# A minibinder on the helices of a Nocardiopsis DNA excision repair protein

The starting design was a 71-residue minibinder that laid three helices and their adjoining loops against a largely helical surface of a DNA excision repair protein from Nocardiopsis. None of these binders was made or assayed, so every structure and every effect on binding is a prediction.

Target sequence, possibly a single domain of the protein: MTIWASDNRSGQVREALTMLLSQGVIDDFRIRPDEEFPFHVQVPAGLVPMTEHQAAHFALGATVAHFGRLARGGNGI

Starting binder: SNLSKRQAAELERFLRMVIESPELQAALRESNYFPPPGGAGPAVVDELREIRKRVKSKKVRDAIDKVIAAQ

Predicted structure:
Amino acid sequence: MTIWASDNRSGQVREALTMLLSQGVIDDFRIRPDEEFPFHVQVPAGLVPMTEHQAAHFALGATVAHFGRLARGGNGI
Amino acid sequence: SNLSKRQAAELERFLRMVIESPELQAALRESNYFPPPGGAGPAVVDELREIRKRVKSKKVRDAIDKVIAAQ
Repeated sequence: MTIWASDNRSGQVREALTMLLSQGVIDDFRIRPDEEFPFHVQVPAGLVPMTEHQAAHFALGATVAHFGRLARGGNGI
Repeated sequence: SNLSKRQAAELERFLRMVIESPELQAALRESNYFPPPGGAGPAVVDELREIRKRVKSKKVRDAIDKVIAAQ
């Protein structure tokens, strides 16, 4: 299967999770492509299996929340 | 308060990724925020507006506007 544009978009979700890992927002993630929920994201509450769509939603929300905290006076001071 | 220059650049880069990603755009349109890091789904656009009020960077403010307008 050749999915140039789709692989790039899937790579964007992976890139967003990588940024969250580097910022300490999540503790780890793994991608297991042969599973119904291929994105496994380790948050403080536990390991959360996700579809790509769910992982996109999580990454968006977690990133925005992270920068919201910073803008209010976190490490941005 | 303001983000540092590095933080503002990272946020701008993320927002450009959202503008270019159908998956992230679709996630922003949906109210279903899963897993919830503690909140109901409508908060993401509202939080972007709050960030916009607090950041001085025109590039970041413009990127936020583009993300919201694509909705």

The middle of the interface was hydrophobic. From the binder's first helix, Leu11 met target Phe67, and Phe14 lay against target Met19, Leu60 and Thr63. The second helix covered target Ala56, His57 and Leu60, while the third brought Val44, Leu48 and Ile51 onto the target's run of Leu60, Val64, Phe67 and Gly68. Polar contacts surrounded this core, including salt bridges from binder Arg13 to target Glu15 and from binder Glu47 to target Arg72.

Each round made substitutions in the working design, the best binder up to that point.

## The loops and the third helix

Round 1 introduced G39Y in the loop between the second and third helices, and predicted affinity increased. Glycine had made no lasting contact, whereas the tyrosine lay over target Gly61 and Ala65, and binder Pro37 gained a contact with target Phe58. Small residues leave room on a helix surface, which the aromatic ring probably filled. This variant became the working design.

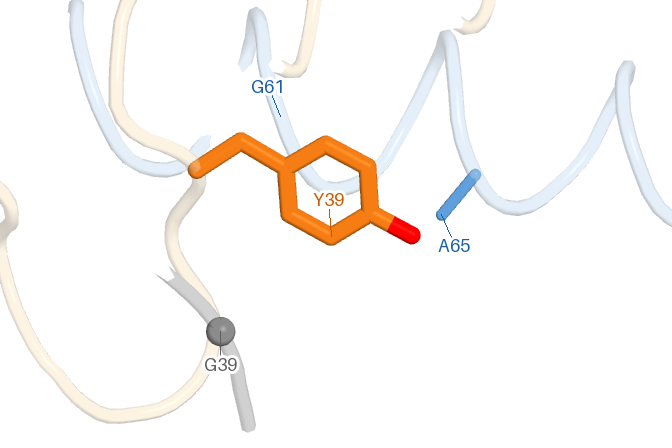
G39Y beside target Gly61 and Ala65, with the old binder laid onto the new pose, the old side chain in gray, the new one in orange and target residues in blue. The close-ups each come from a single predicted structure, whose polar contacts are dashed; the text follows the consensus of the predictions, so the two can differ.

Round 2 combined E30N, in the same loop, with E47D in the third helix. Computed binding went down sharply, and the pair was dropped. Binder Glu30 had hydrogen-bonded to target His53 and His57, but asparagine held neither. Binder Asp47 kept the salt bridge to target Arg72 while losing target Val64. The binder also shifted, and its N-terminal region gave up contacts with target Leu70 and Ala71. Both side chains had become shorter, suggesting a loss of reach, although this round could not separate their effects.

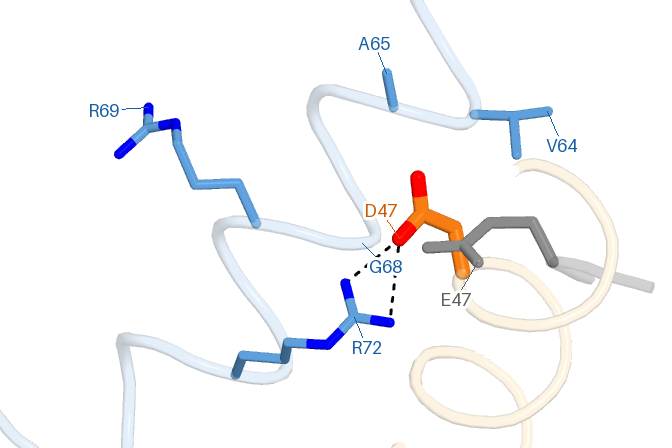
E47D with target Val64, Ala65, Gly68, Arg69 and Arg72.

N2S, near the binder's N terminus, was predicted to be tolerated in round 3. The asparagine had rested against target Ala71 and hydrogen-bonded to its backbone, while serine only grazed it. That bond apparently contributed little, as is common at an edge where water competes for polar groups. The working design kept Asn2.

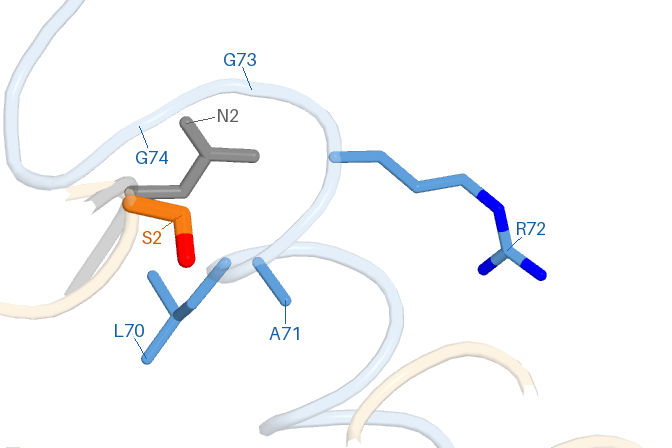
N2S beside the target stretch from Leu70 to Gly74.

In round 4, F34D in the long loop and R54M in the third helix left predicted affinity about the same. Binder Phe34 had touched target Val48, Met50 and Gln54, all of which aspartate abandoned. Methionine preserved the arginine's contacts with target Ala71 and Arg72 and removed a positive charge from beside the latter. A loss in the loop may have offset relief from repulsion, or neither change may have mattered much. Neither was retained.

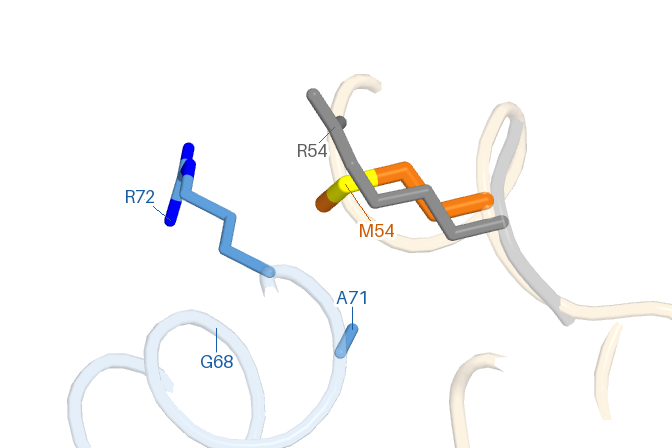
R54M with target Gly68, Ala71 and Arg72.

## Around target Val64, Phe67 and Arg72

Round 5 made V44A in the third helix, giving a poorer predicted binder. Valine had contacted target Leu60 and Val64, but alanine scarcely reached Val64. The pose moved, and although some new contacts formed, binder Glu30 lost its hydrogen bond to target His53. The branched side chain seemed to supply useful hydrophobic bulk, and Val44 stayed.

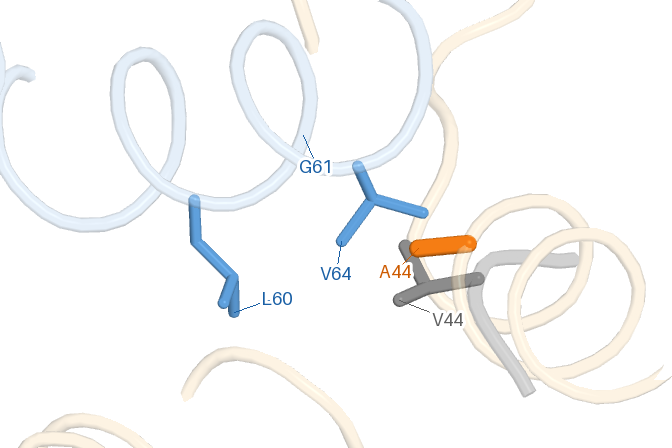
V44A with target Leu60, Gly61 and Val64.

The predicted effect of E47N in round 6 was negative. Asparagine still lay against target Val64 and Gly68, but offered target Arg72 a neutral hydrogen bond in place of a salt bridge. As the binder shifted, its Asn2 and Leu3 lost contacts with target Ala71. The result suggested that the glutamate's charge mattered, and the substitution was discarded.

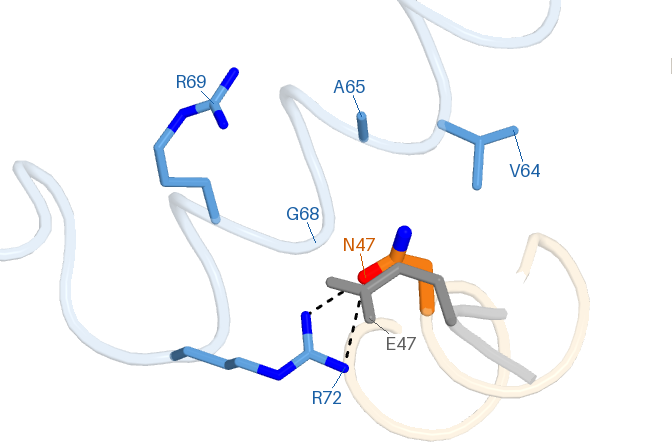
E47N among target Val64, Ala65, Gly68, Arg69 and Arg72.

Round 7 paired E10I in the first helix with R54Y in the third, and predicted affinity decreased greatly. Binder Glu10 had hydrogen-bonded to target Gln23, and binder Arg54 had leaned on target Ala71 and Arg72. The variant could not be placed reliably on the target, so its contacts were unknown. Isoleucine's side chain cannot make that hydrogen bond, and a rigid tyrosine ring may fit less easily than arginine or methionine, but neither explanation was isolated. Both substitutions were set aside.

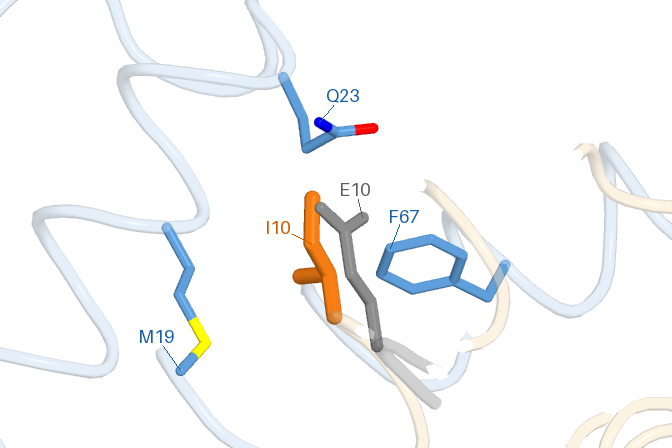
E10I with target Met19, Gln23 and Phe67.

E47D alone, in round 8, was predicted to be severely damaging and was not kept. No dependable pose emerged to show what became of the contacts with target Val64, Gly68 and Arg72. This substitution was thus sufficient to cause a loss like that of round 2. Because aspartate keeps the charge, the likely deficit was glutamate's extra methylene, which may let it cover the target helix while reaching the arginine.

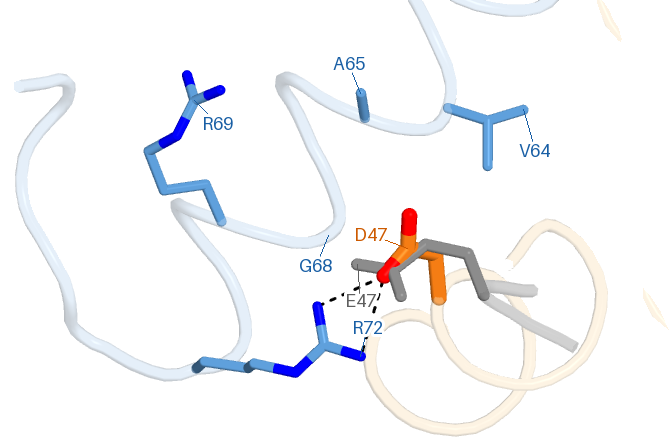
E47D as a single substitution, with target Val64, Ala65, Gly68, Arg69 and Arg72.

## The long loop and the first two helices

With P37F in round 9, computed binding was essentially unchanged. The loop proline had touched target Phe58, and phenylalanine extended that contact to target Val43, Val48 and Met50. The contacts did not explain why a broader hydrophobic patch brought no benefit, though losing proline's rigidity might have carried a cost. Pro37 remained in the working design.

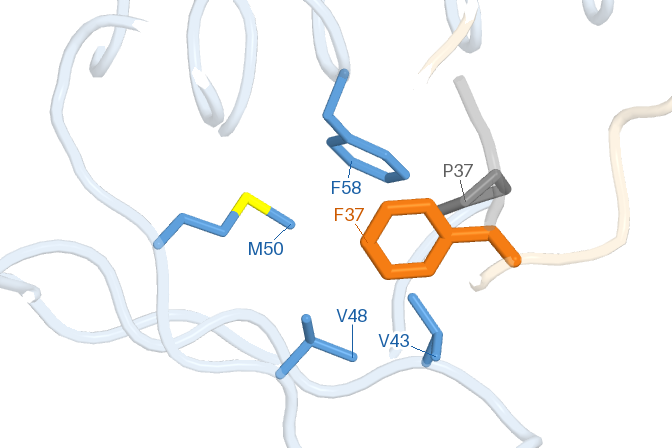
P37F with target Val43, Val48, Met50 and Phe58.

Round 10 joined M17K in the first helix to V44S in the third and produced a much poorer predicted binder. Binder Met17 had lain against target Glu15, and binder Val44 against target Leu60 and Val64, but the variant's position was too uncertain to interpret. Given the earlier result with alanine, a small polar serine facing that hydrophobic surface was a plausible cause, although it was never tried alone. The pair was rejected.

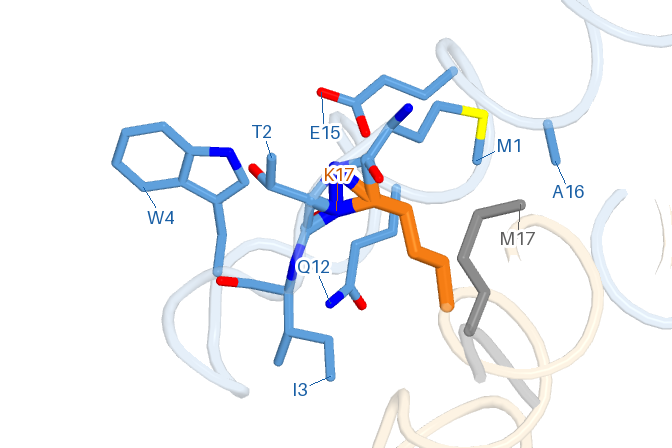
M17K near the target's Met1 to Trp4, Gln12, Glu15 and Ala16.

E30Q had a roughly neutral predicted effect in round 11. Glutamine kept the loop's hydrogen bond to target His57 and lost the one to target His53. Nearby, binder Pro36 replaced Pro37 against target Phe58, and binder Tyr39 left target Gly61. A negative charge at binder position 30 therefore seemed dispensable in this setting, but with nothing gained, Glu30 stayed.

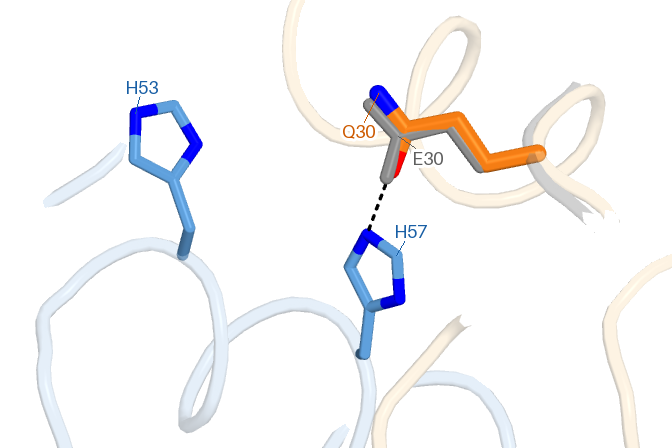
E30Q with target His53 and His57.

Round 12 combined M17K with A27L in the second helix, and computed binding went up. Leucine kept the alanine's contacts with target Ala56 and His57 and also reached target Leu60, plausibly enlarging the hydrophobic core. Lysine touched target Ala5, where methionine had touched target Glu15. The binder settled differently, bringing its Phe14 and Leu24 against target Trp4. Neither substitution could be credited alone, but the acceptance of Lys17 here strengthened the case against V44S in round 10. Both M17K and A27L entered the working design.

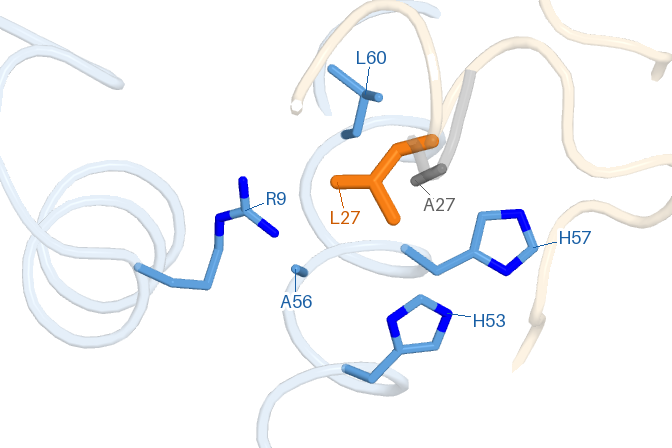
A27L with target Arg9, His53, Ala56, His57 and Leu60.

Predicted affinity decreased steeply with L11V in round 13. The leucine, in the first helix, had rested against target Phe67, and the valine variant found no well-defined placement. Valine is also hydrophobic, but it is shorter and branches next to the backbone, which suits a helix less well. Either property could have disturbed the contact with the ring, and Leu11 was retained.

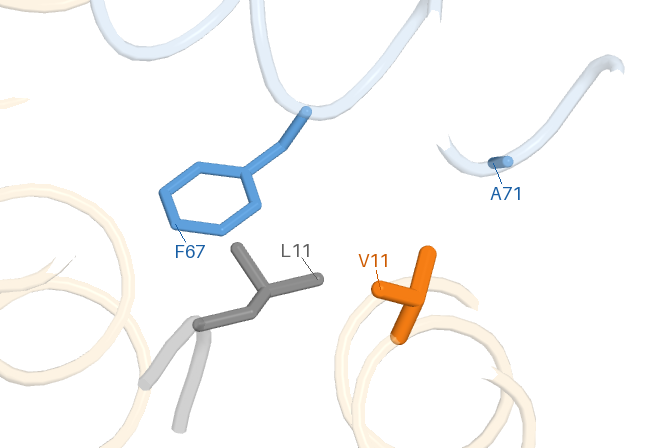
L11V with target Phe67 and Ala71, the variant laid onto the earlier design's pose.

Round 14 placed G38K in the long loop, where it was predicted to be tolerated. Glycine had only brushed target Ala45, and lysine found no regular partner, presumably facing solvent. Contacts from binder Tyr39 to target Phe58 and from binder Glu47 to target Gly68 lapsed without evident cost. The working design was left as it stood.

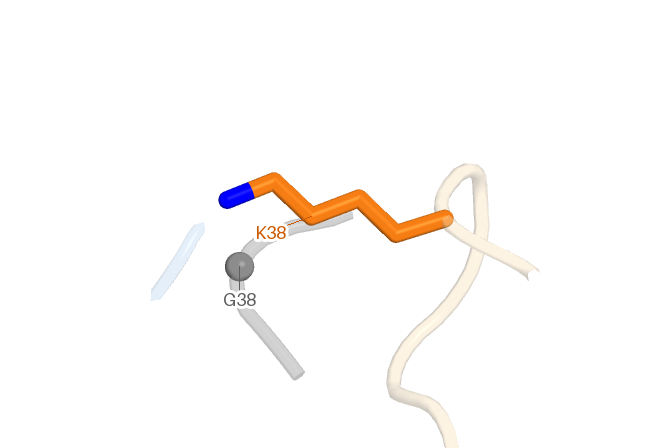
G38K with the old binder laid onto the new pose and no target residue near enough to be drawn.

V18R, in the first helix, had a strongly negative predicted effect in round 15 and was discarded. Valine had made no persistent contact with the target, and the arginine variant gave no trustworthy pose, so interface contacts offered no explanation. The valine may have supported the binder's own fold, in a space unsuited to a long, charged side chain.

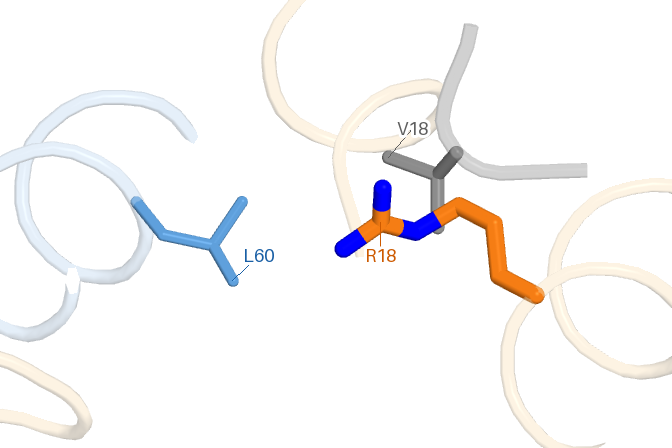
V18R near target Leu60, the variant laid onto the earlier design's pose.

## The borders of the hydrophobic core

In round 16, E10A in the first helix and P37A in the long loop made computed binding go down. Binder Ala10 still touched target Phe67, as the glutamate had, while binder position 37 exchanged target Val48 for Phe58. These modest differences did not account for the decline. A looser loop or the missing carboxylate could have contributed, and neither substitution was carried forward.

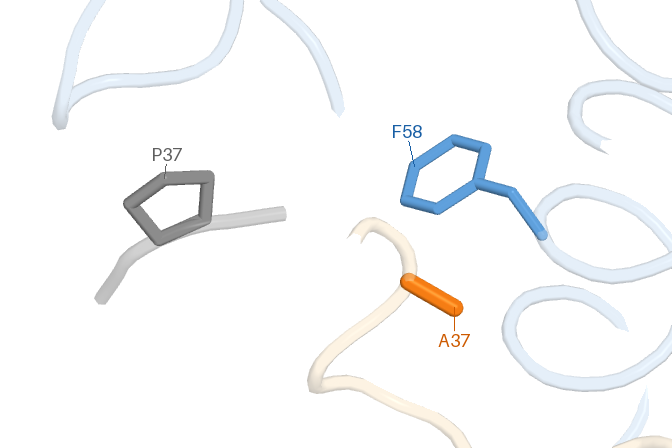
P37A with target Phe58, the old binder laid onto the new pose.

Round 17 tried E47W in the third helix, which was predicted to be highly damaging. Glutamate had covered target Val64 and Gly68 and paired with target Arg72, whereas the tryptophan variant could not be positioned with any certainty. An indole cannot form that salt bridge and may have crowded the target helix. Glu47 stayed, apparently combining charge, length and slimness as aspartate, asparagine and tryptophan could not.

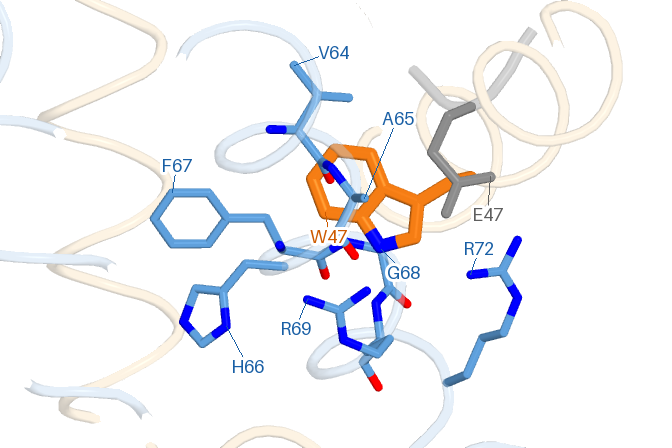
E47W with target Val64 to Arg69 and Arg72, the variant laid onto the earlier design's pose.

Round 18 introduced Y33E in the long loop, and the predicted effect was positive. Tyrosine had contacted target Gly61, while glutamate only skimmed target Gln54, so the new side chain's own contacts did not explain the gain. The binder shifted, however: its Phe14 left target Trp4 and Val64 and gained target Met19, and its Glu10 formed a backbone hydrogen bond with target Gln23. The benefit may have come from this reseating of the first helix. The substitution was kept.

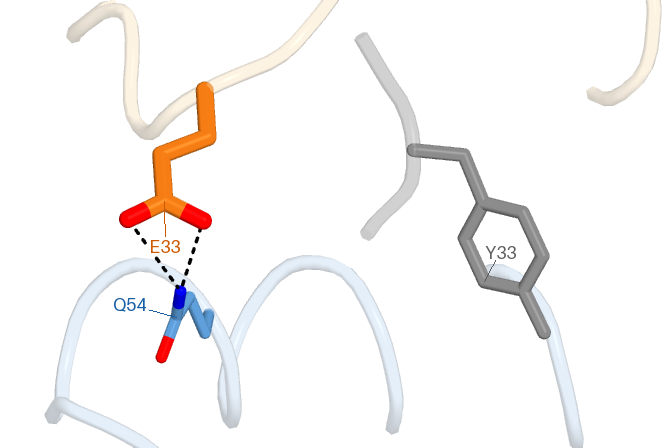
Y33E with target Gln54, the old binder laid onto the new pose.

## The whole interface

The best design overall came from round 18. It carried M17K, A27L, Y33E and G39Y and was a far better predicted binder than the starting design.

Final binder: SNLSKRQAAELERFLRKVIESPELQALLRESNEFPPPGYAGPAVVDELREIRKRVKSKKVRDAIDKVIAAQ

Its interface was modelled with confidence, and some contacts differed from those seen when the substitutions first appeared. Binder Lys17 now formed a salt bridge with target Glu15 and a hydrogen bond with target Gln12. Binder Leu27 lay against target Arg9, Glu52, His53 and Ala56. Neither Glu33 nor Tyr39 of the binder held a steady target contact, so the reason first inferred for a gain need not have survived later shifts in pose.

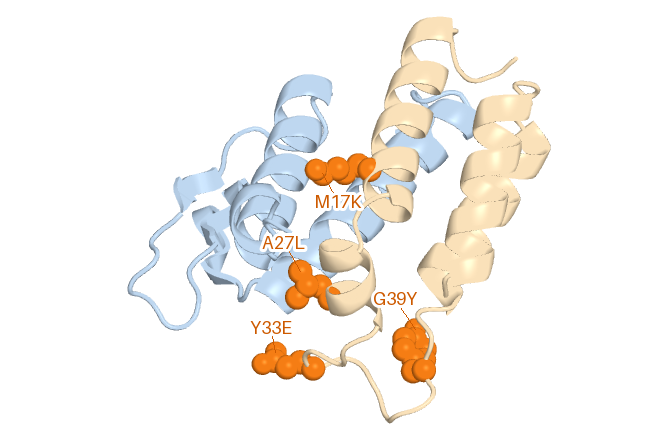
The whole final complex, with the target in pale blue, the binder in pale orange and the side chains that differ from the start as orange spheres.

The predictions favored a binder that covered the target's Leu60, Val64 and Phe67 with hydrophobic side chains of sufficient reach. Substitutions gave direct support for leucine at binder position 11 and valine at 44, while binder Phe14, Leu28, Leu48 and Ile51 completed the core without being varied. The clearest polar preference was for glutamate at binder position 47, opposite target Arg72. Binder Lys17 and Leu27 were favored as a pair, and Tyr39 and Glu33 each helped when introduced. Binder positions 2, 30, 37 and 38 each accepted a single substitution with little predicted change.

The predictions argued against shortening binder Leu11 or Val44, changing the length or charge of Glu47, and putting arginine in place of Val18. Replacing binder Glu10 was also suspect, though it was only tried alongside other substitutions. Against this target, the favored design kept its hydrophobic core and the salt bridge to target Arg72, and extra loop contacts alone were no guarantee of higher predicted affinity.